Target, dUTP diphosphatase from an archaeon: MRVKIKKLNSNAIIPEYAKFGDAGMDLIAMSKEEKEKFIEYGTELAFEIPEGYVGIIFPRSSLSNKDLVLTNHVAVIDSGYRGELKLRFRKIGEEVYEVGDKICQIIILPYPQIEFEEVEKLKESERSDSGFGSSGA
Starting binder, a 93-residue minibinder: SAVERALEEFRQVWKRMLEALGRSGSIPRPVAEIAIRITDAHHERGELSEADKRRMIEEYRRENGGVKISERAILFIISVADVYQRLMRRISQ

Here is the predicted structure of the unmutated complex.
Amino acid sequence: MRVKIKKLNSNAIIPEYAKFGDAGMDLIAMSKEEKEKFIEYGTELAFEIPEGYVGIIFPRSSLSNKDLVLTNHVAVIDSGYRGELKLRFRKIGEEVYEVGDKICQIIILPYPQIEFEEVEKLKESERSDSGFGSSGA
Amino acid sequence: SAVERALEEFRQVWKRMLEALGRSGSIPRPVAEIAIRITDAHHERGELSEADKRRMIEEYRRENGGVKISERAILFIISVADVYQRLMRRISQ
């Protein structure tokens, strides 16, 4: 599967699989900003995740050696998101990631999307009019 | 139905992801195995409370010689399960 990626800065690093069979690709911190409640790392990358897919952000094993907690523990990137991918961690001590570190991994999964089309009439079926809401959703 | 097929397809994709993460060592194998059990329990019983998830983690520990599972790993497992539940809700909405 091909996913379009835009570098928002020429120095941004395109993710790669480190080893054959890896489920995720490492994201590298290109910027670091301490804010009141968290540290925000920027990747300087924007993704065009195809419709029918979702991006999932997981921590790396190296987080066990850091005084950080990913704010959502696991993050979801919708297929329509075009902004910079930024990662937020709550600081719980002094050992933190720095610019240049691999800070998270991204996995892109098939994810079905259901779109409703408004119509004035529905096609008749054996269950048409038999029970409101009987088909579920 | 289309929704039921979508839910089942995503459940399998999610489990395959967890299996791959555990096999590669990207997450500890006990973490992956527990997360998979919680995914299956969601399929059978619907949404699980945090207490239900913690009980399942403890059951796994007892079955596996009291394997140590850190509080950070417990919180991660719960978060993985919560993300799964949210994504399943979005499919079935």
């Amino acid at each position: 599967m091909r996913v379009k990626i835009k570098k928002l800065n020429s120095n941004a690093i395109i993710p790669e699989y480190a080893k054959f069979g890896d489920a995720g690709m490492d994201l590298i911190a290109m910027s670091k900003e301490e804010k009141e409640k968290f540290i925000e790392y920027g990747t300087e990358l924007a993704f065009e995740i195809p419709e029918g897919y979702v991006g999932i952000i997981f921590p790396r094993s190296s987080l066990s050696n850091k005084d950080l907690v990913l704010t959502n523990h696991v993050a979801v990137i919708d297929s329509g998101y075009r902004g910079e991918l930024k990662l937020r961690f709550r600081k719980i001590g002094e050992e933190v990631y720095e610019v240049g570190d691999k800070i998270c991994q991204i996995i892109i999964l098939p994810y079905p999307q259901i779109e409703f089309e408004e119509v004035e009439k529905l096609k008749e079926s054996e269950r048409s009019d038999s029970g409101f809401g009987s088909s579920g959703a | 139905s289309a929704v039921e097929r979508a839910l089942e397809e995503f459940r399998q994709v999610w489990k395959r992801m967890l299996e791959a993460l555990g096999r590669s060592g990207s997450i500890p194998r006990p973490v992956a195995e527990i997360a998979i059990r919680i995914t299956d329990a969601h399929h059978e019983r619907g949404e699980l409370s945090e207490a239900d998830k913690r009980r399942m983690i403890e059951e796994y520990r007892r079955e596996n010689g009291g394997v140590k599972i850190s509080e950070r790993a417990i919180l991660f497992i719960i978060s993985v399960a919560d993300v799964y539940q949210r994504l399943m809700r979005r499919i079935s909405q």
Every structure and every outcome described here is computed by a model; none has been measured in an experiment.

Problem: The reference is always the best design so far, which at first is the starting binder. Leu87, on the binder's fourth helix, packs against the target's Tyr111 and also hydrogen-bonds to it through its own backbone. Is this binder improved by leucine 87 to tryptophan?

Solution: It appears not; predicted binding worsens by a large margin, and the reference stays as it is. The modelled complex is too uncertain for any new contacts to be read. Tryptophan is much bulkier than leucine, so the likely reason is that this spot lacks room for it.

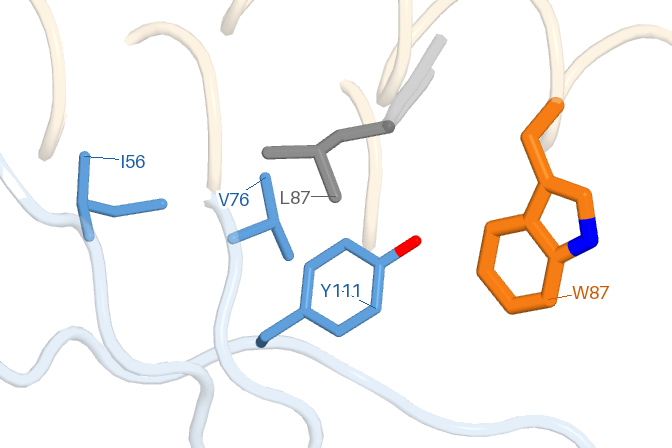
Leucine 87 to tryptophan, near the target's Ile56, Val76 and Tyr111, with the old side chain in gray, the new one in orange and the target's residues in blue. The close-ups each come from a single predicted structure, whose polar contacts are dashed; the text goes by what most predictions agree on, which may be fewer bonds.

Problem: Two mutations come together: phenylalanine 10 to tryptophan and leucine 87 to methionine. Phe10, on the first helix, packs on the target's Tyr111 and Pro112. Leu87 has the Tyr111 contacts already described. Should this pair go into the affinity-maturation round?

Solution: No; it is predicted to undermine binding, and the reference is unchanged. Again the model settles on no reliable arrangement, so the contacts are unknown. Both new side chains differ in size and shape from the old ones, which may disturb the packing around Tyr111, but nothing here separates one mutation from the other.

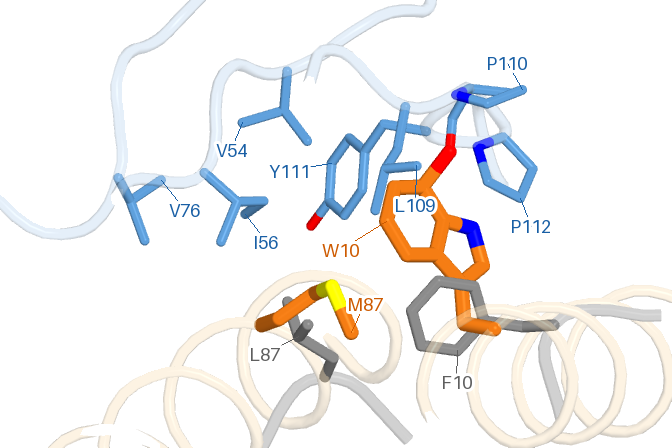
Phenylalanine 10 to tryptophan and leucine 87 to methionine, near the target's Val54, Ile56, Val76, Leu109, Pro110, Tyr111 and Pro112.

Problem: Val80, on the fourth helix, makes only slight contact with the target's Phe58 and Val74. Does the valine 80 to phenylalanine variant still hold onto the target as well as before?

Solution: Yes, and even better, by prediction; the reference now carries Phe80. The new ring packs firmly on both Phe58 and Val74. Elsewhere, the backbone of binder Ser26 gains a hydrogen bond to the target's Gln105 and Ile27 now packs on Phe58, while Met17 lets go of Phe58 and Ser79 loses its bond to the backbone of Asn72. The likely gain is a larger greasy surface meeting greasy neighbors.

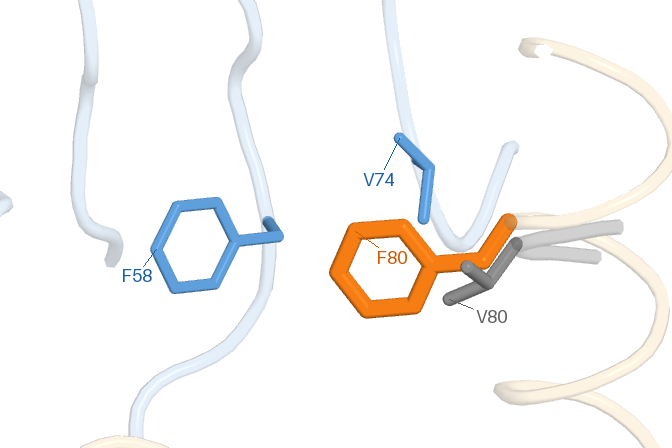
Valine 80 to phenylalanine, near the target's Phe58 and Val74.

Problem: Ala20, on the first helix, only grazes the target's Ala23. Can you please tell me, is the alanine 20 to valine variant better, worse, or the same as the reference for binding the target?

Solution: About the same, according to the model, so the reference keeps Ala20. Val20 packs on the target's Gly21 and Asp22. Ser79 regains its hydrogen bond to the backbone of Asn72, while Val13 loses touch with Pro110. The gains and the loss are small and may simply offset one another.

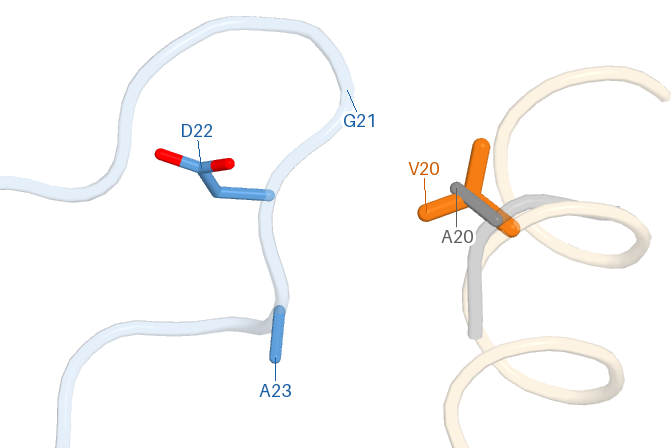
Alanine 20 to valine, near the target's Gly21, Asp22 and Ala23.

Problem: Ser79, on the fourth helix, packs on the target's His73 and Val74, and its side chain hydrogen-bonds to the backbone of Val74. Should serine 79 to glutamate be avoided?

Solution: Yes, predicted binding drops sharply, and the serine stays in the reference. The model gives no dependable view of the new contacts. Glutamate is longer than serine and negatively charged, so it probably cannot take over the role of a small, neutral side chain here.

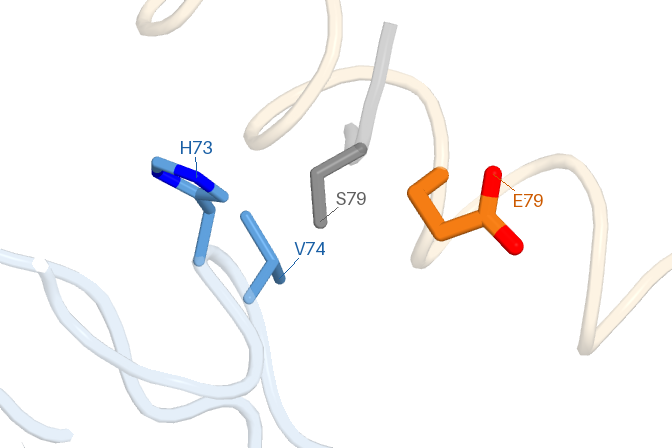
Serine 79 to glutamate, near the target's His73 and Val74.

Problem: Ile91, near the end of the fourth helix, packs on the target's Tyr111 and Pro112. Would it be possible for you to tell me how binding shifts, if at all, with the isoleucine 91 to leucine variant of this binder?

Solution: It is predicted to shift downward, and the reference keeps Ile91. Leu91 packs on the same two target residues, and Ser79 even gains a hydrogen bond to the backbone of Asn72. The contacts therefore don't explain the drop. The two side chains are equally greasy and differ only in shape, so shape may matter here.

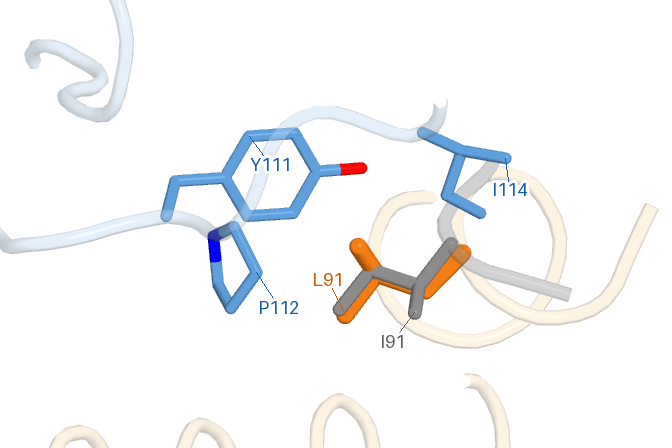
Isoleucine 91 to leucine, near the target's Tyr111, Pro112 and Ile114.

Problem: Two first-helix mutations arrive together: leucine 7 to arginine and valine 13 to threonine. Leu7 has no steady contact with the target, while Val13 packs on Leu109 and Pro110. Is this binder improved by the pair?

Solution: It appears so, by prediction, and the reference now carries Arg7 and Thr13. Arg7 still makes no steady contact, and Thr13 keeps Leu109 but loses Pro110. Farther away, Ser79 hydrogen-bonds to the backbone of Asn72, and Ile91 gains a backbone-to-backbone hydrogen bond with the target's Ile114 while giving up Pro112. Arg90 also stops packing on Tyr111. Those new hydrogen bonds may help, but the gain cannot be assigned to either mutation.

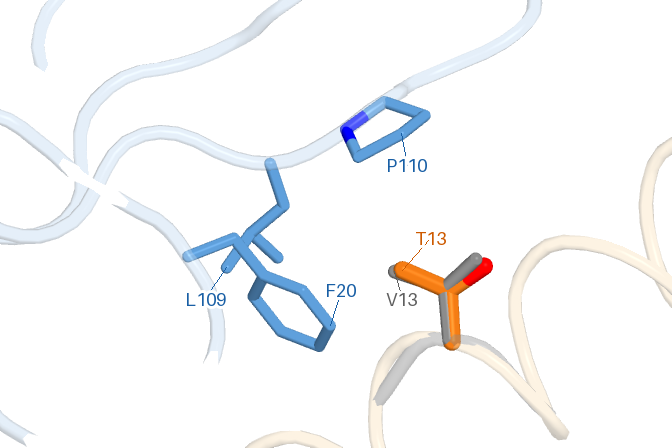
Valine 13 to threonine, near the target's Phe20, Leu109 and Pro110.

Problem: Phe76, on the fourth helix, packs on the target's Phe58, Pro59 and Val74. Should phenylalanine 76 to leucine go into the affinity-maturation round?

Solution: Yes; it is predicted to boost binding, and the reference now carries Leu76. Yet the new side chain packs on Pro59 alone, so the listed contacts do not explain the gain. One possibility is that the smaller leucine relieves crowding.

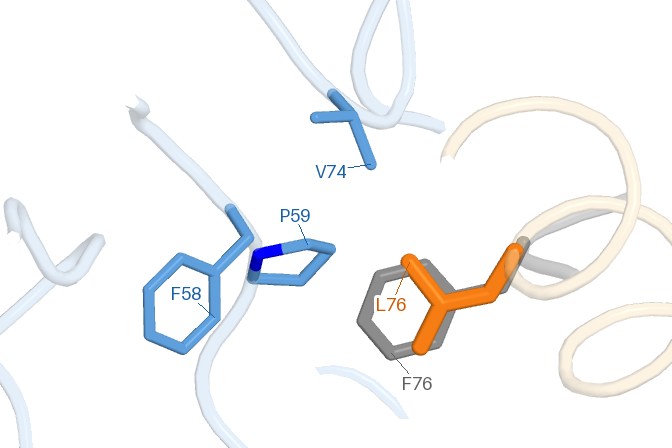
Phenylalanine 76 to leucine, near the target's Phe58, Pro59 and Val74.

Problem: Two more first-helix mutations are paired: alanine 6 to tyrosine and leucine 21 to glutamine. Ala6 packs on the target's Pro112 and Ile114, and Leu21 on Ala23 and Phe58. Does this variant still hold onto the target as well as before?

Solution: No, it is predicted to hold on far less well, and the reference is unchanged. No trustworthy contacts can be read from the model. Tyrosine is much larger than alanine, and glutamine puts a polar group where a greasy one sat; either could be at fault, or both.

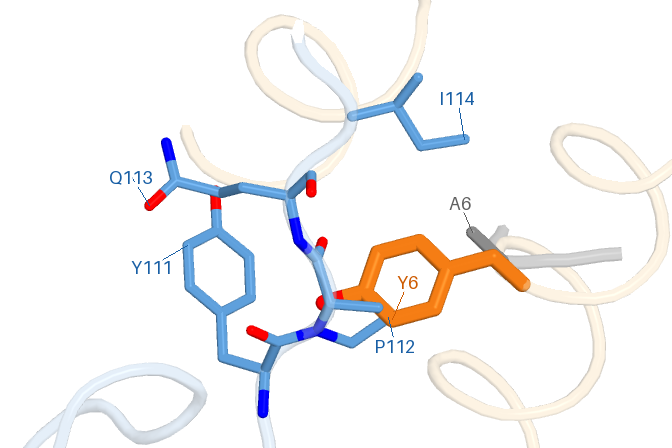
Alanine 6 to tyrosine, near the target's Tyr111, Pro112, Gln113 and Ile114.

Problem: Phenylalanine 10 to leucine is joined by leucine 76 to methionine. Phe10 packs on the target's Tyr111 and Pro112, and Leu76 on Pro59. Can you please tell me, is this variant better, worse, or the same as the reference for binding the target?

Solution: Much worse, by prediction, so the reference keeps Phe10 and Leu76. Both new side chains touch the same target residues as the old ones, so the contact list offers no explanation. Losing the aromatic ring beside Tyr111 and Pro112 may matter, but the two mutations are not separated.

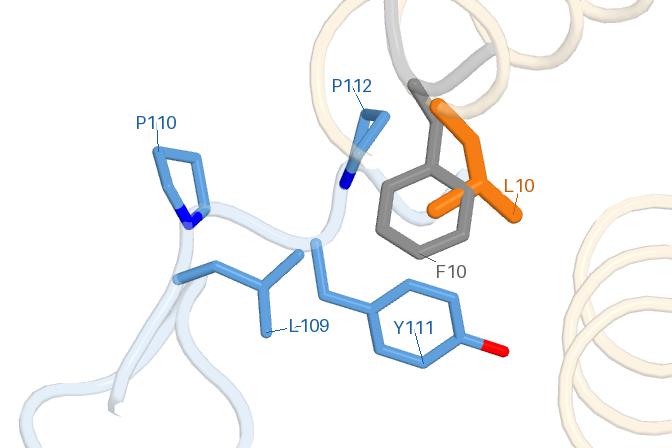
Phenylalanine 10 to leucine, near the target's Leu109, Pro110, Tyr111 and Pro112.

Problem: Val83, on the fourth helix, packs on the target's Val74 and Val76. Should valine 83 to methionine be avoided?

Solution: Yes, predicted binding drops, and Val83 stays. Met83 keeps both valines and adds Ala75, so more contact does not bring a better result. Methionine is longer and more flexible than valine, and holding it in place may cost more than the extra touch returns.

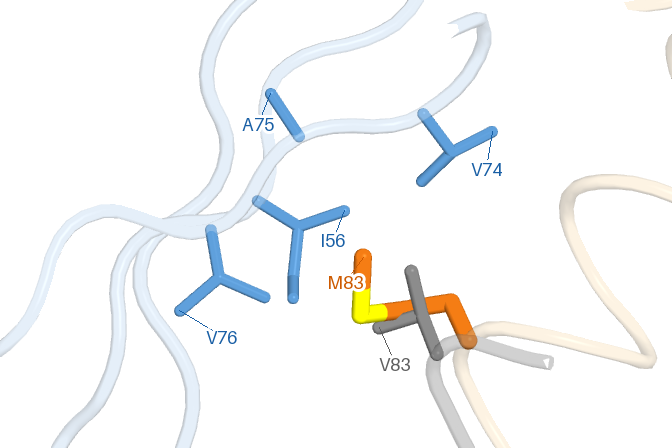
Valine 83 to methionine, near the target's Ile56, Val74, Ala75 and Val76.

Problem: Leu21, on the first helix, packs on the target's Ala23 and Phe58. Would it be possible for you to tell me how binding shifts, if at all, with the leucine 21 to arginine variant of this binder?

Solution: It is predicted to shift strongly downward, and the reference keeps Leu21. Arg21 leaves both greasy partners and only skims the target's Gly24 and Gln105, while Ser26 loses its side-chain hydrogen bond to Gln105. A charged side chain is probably a poor replacement for a greasy one here.

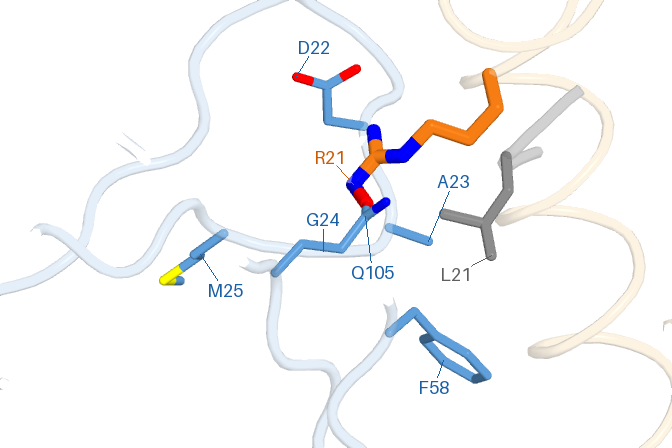
Leucine 21 to arginine, near the target's Asp22, Ala23, Gly24, Met25, Phe58 and Gln105.

Problem: Arg86, on the fourth helix, makes only a glancing contact with the target's Val76. Is this binder improved by arginine 86 to methionine?

Solution: It appears not; the prediction is about level, and the reference keeps Arg86. Met86 does pack on Val76, as a greasy side chain might, but that single added contact seems to count for little.

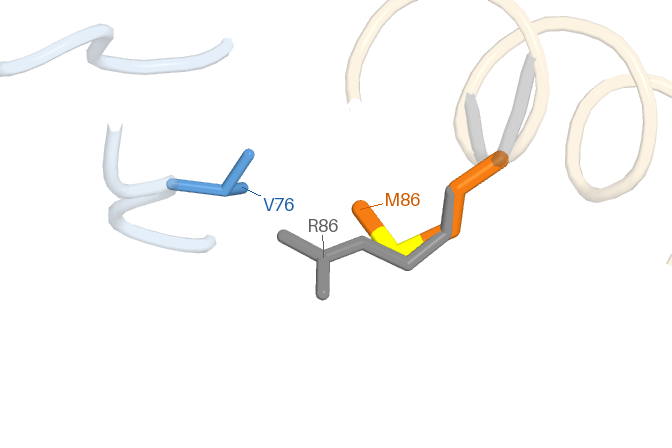
Arginine 86 to methionine, near the target's Val76.

Problem: Leucine 87 to phenylalanine comes with isoleucine 91 to valine. In the current reference, Leu87 packs on the target's Val76 and Tyr111 and its backbone hydrogen-bonds to Tyr111. Ile91 packs on Tyr111 and shares a backbone-to-backbone hydrogen bond with Ile114. Should this pair go into the affinity-maturation round?

Solution: No; it is predicted to undermine binding badly, and the reference is unchanged. Phe87 keeps its old contacts and adds Val54 and Ile56, and Thr13 gains Pro110. Val91 still packs on Tyr111, but the hydrogen bond with Ile114 is gone. That loss may contribute, though the pair leaves the blame undivided.

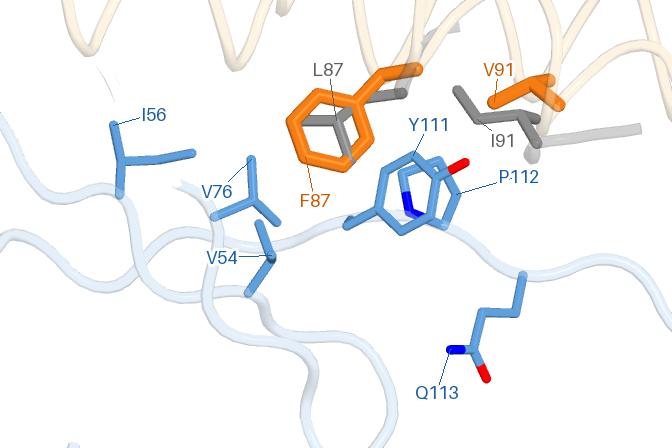
Leucine 87 to phenylalanine and isoleucine 91 to valine, near the target's Val54, Ile56, Val76, Tyr111, Pro112 and Gln113.

Problem: Threonine 13 to methionine is combined with arginine 72 to serine. Thr13 packs on the target's Leu109. Arg72, on the fourth helix, uses its side chain to hydrogen-bond to the backbone of Lys66 and Leu68. Does this variant still hold onto the target as well as before?

Solution: No, it is predicted to hold on less well, and the reference keeps both residues. Met13 packs on Leu109 and Pro110, but Ser72 has no steady contact. Serine is probably too short to replace arginine's hydrogen bonds, although the share of each mutation remains unknown.

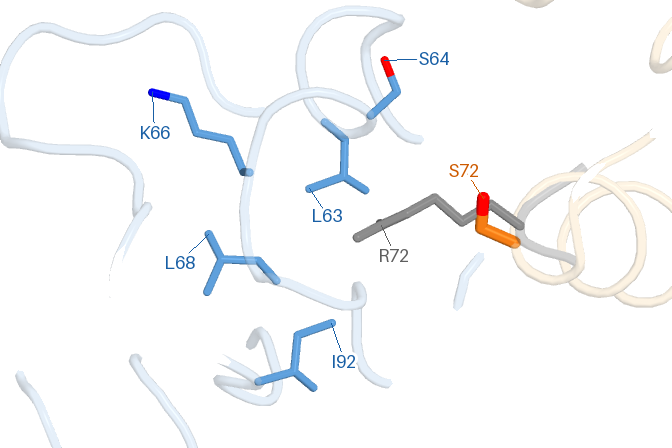
Arginine 72 to serine, near the target's Leu63, Ser64, Lys66, Leu68 and Ile92.

Problem: Leucine 75 to histidine is paired with leucine 87 to phenylalanine. Leu75, on the fourth helix, packs on the target's His73; Leu87 packs on Val76 and Tyr111, with its backbone hydrogen bond to Tyr111. Can you please tell me, is this variant better, worse, or the same as the reference for binding the target?

Solution: Much worse, by prediction, and the reference stands. His75 still packs on His73, and Phe87 again adds Val54 and Ile56 while keeping its earlier contacts. The contacts don't account for the drop. Phenylalanine's extra bulk at 87 is a suspect, but it has not been tested alone.

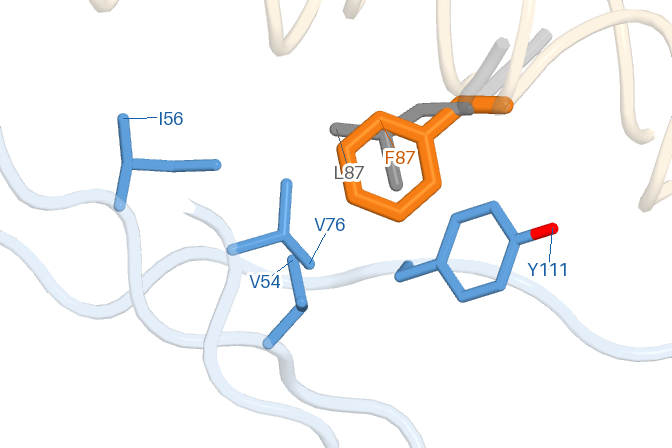
Leucine 87 to phenylalanine, near the target's Val54, Ile56, Val76 and Tyr111.

The best design overall is the starting binder with Arg7, Thr13, Leu76 and Phe80, and it is predicted to bind far better than the start.
Final binder: SAVERAREEFRQTWKRMLEALGRSGSIPRPVAEIAIRITDAHHERGELSEADKRRMIEEYRRENGGVKISERAILLIISFADVYQRLMRRISQ

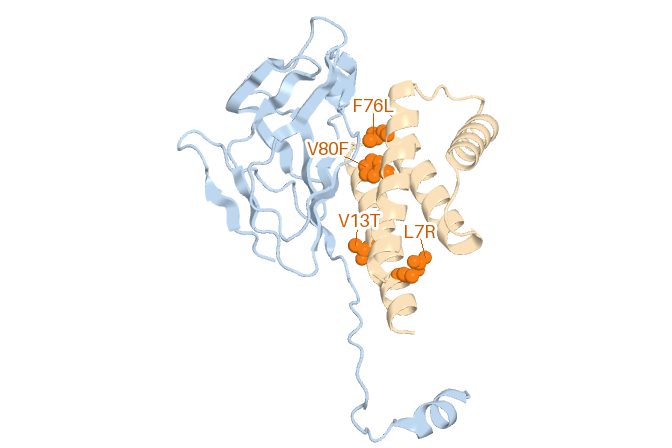
The whole final complex, with the target in pale blue, the binder in pale orange and the side chains that differ from the start as orange spheres.

What the predictions favor is a mostly greasy surface on the binder's first and fourth helices, with a few well-placed polar groups. Position 80 wants a large aromatic side chain against Phe58 and Val74, while neighboring 76 does better with leucine than phenylalanine. Position 21 should stay greasy, since arginine alone does great harm. Valine at 83 and isoleucine at 91 each beat the single replacement tried alone, methionine and leucine respectively.

Leucine suits 87: tryptophan alone fails badly, and methionine and phenylalanine appear only in losing pairs. Phenylalanine at 10 also looks worth keeping, though its replacements were tested only in pairs. So does arginine at 72, with the same doubt. Serine at 79 should stay small and uncharged. Arg90, in a salt bridge with the target's Asp78, was never varied, but its charge is a sensible thing to keep.

Positions 20 and 86 tolerate the changes tried, with no predicted benefit. Avoid putting charge into greasy contacts, avoid bulk where the fit is already close, and don't assume that more contacts mean better binding: methionine at 83 gains one and is still predicted to do worse.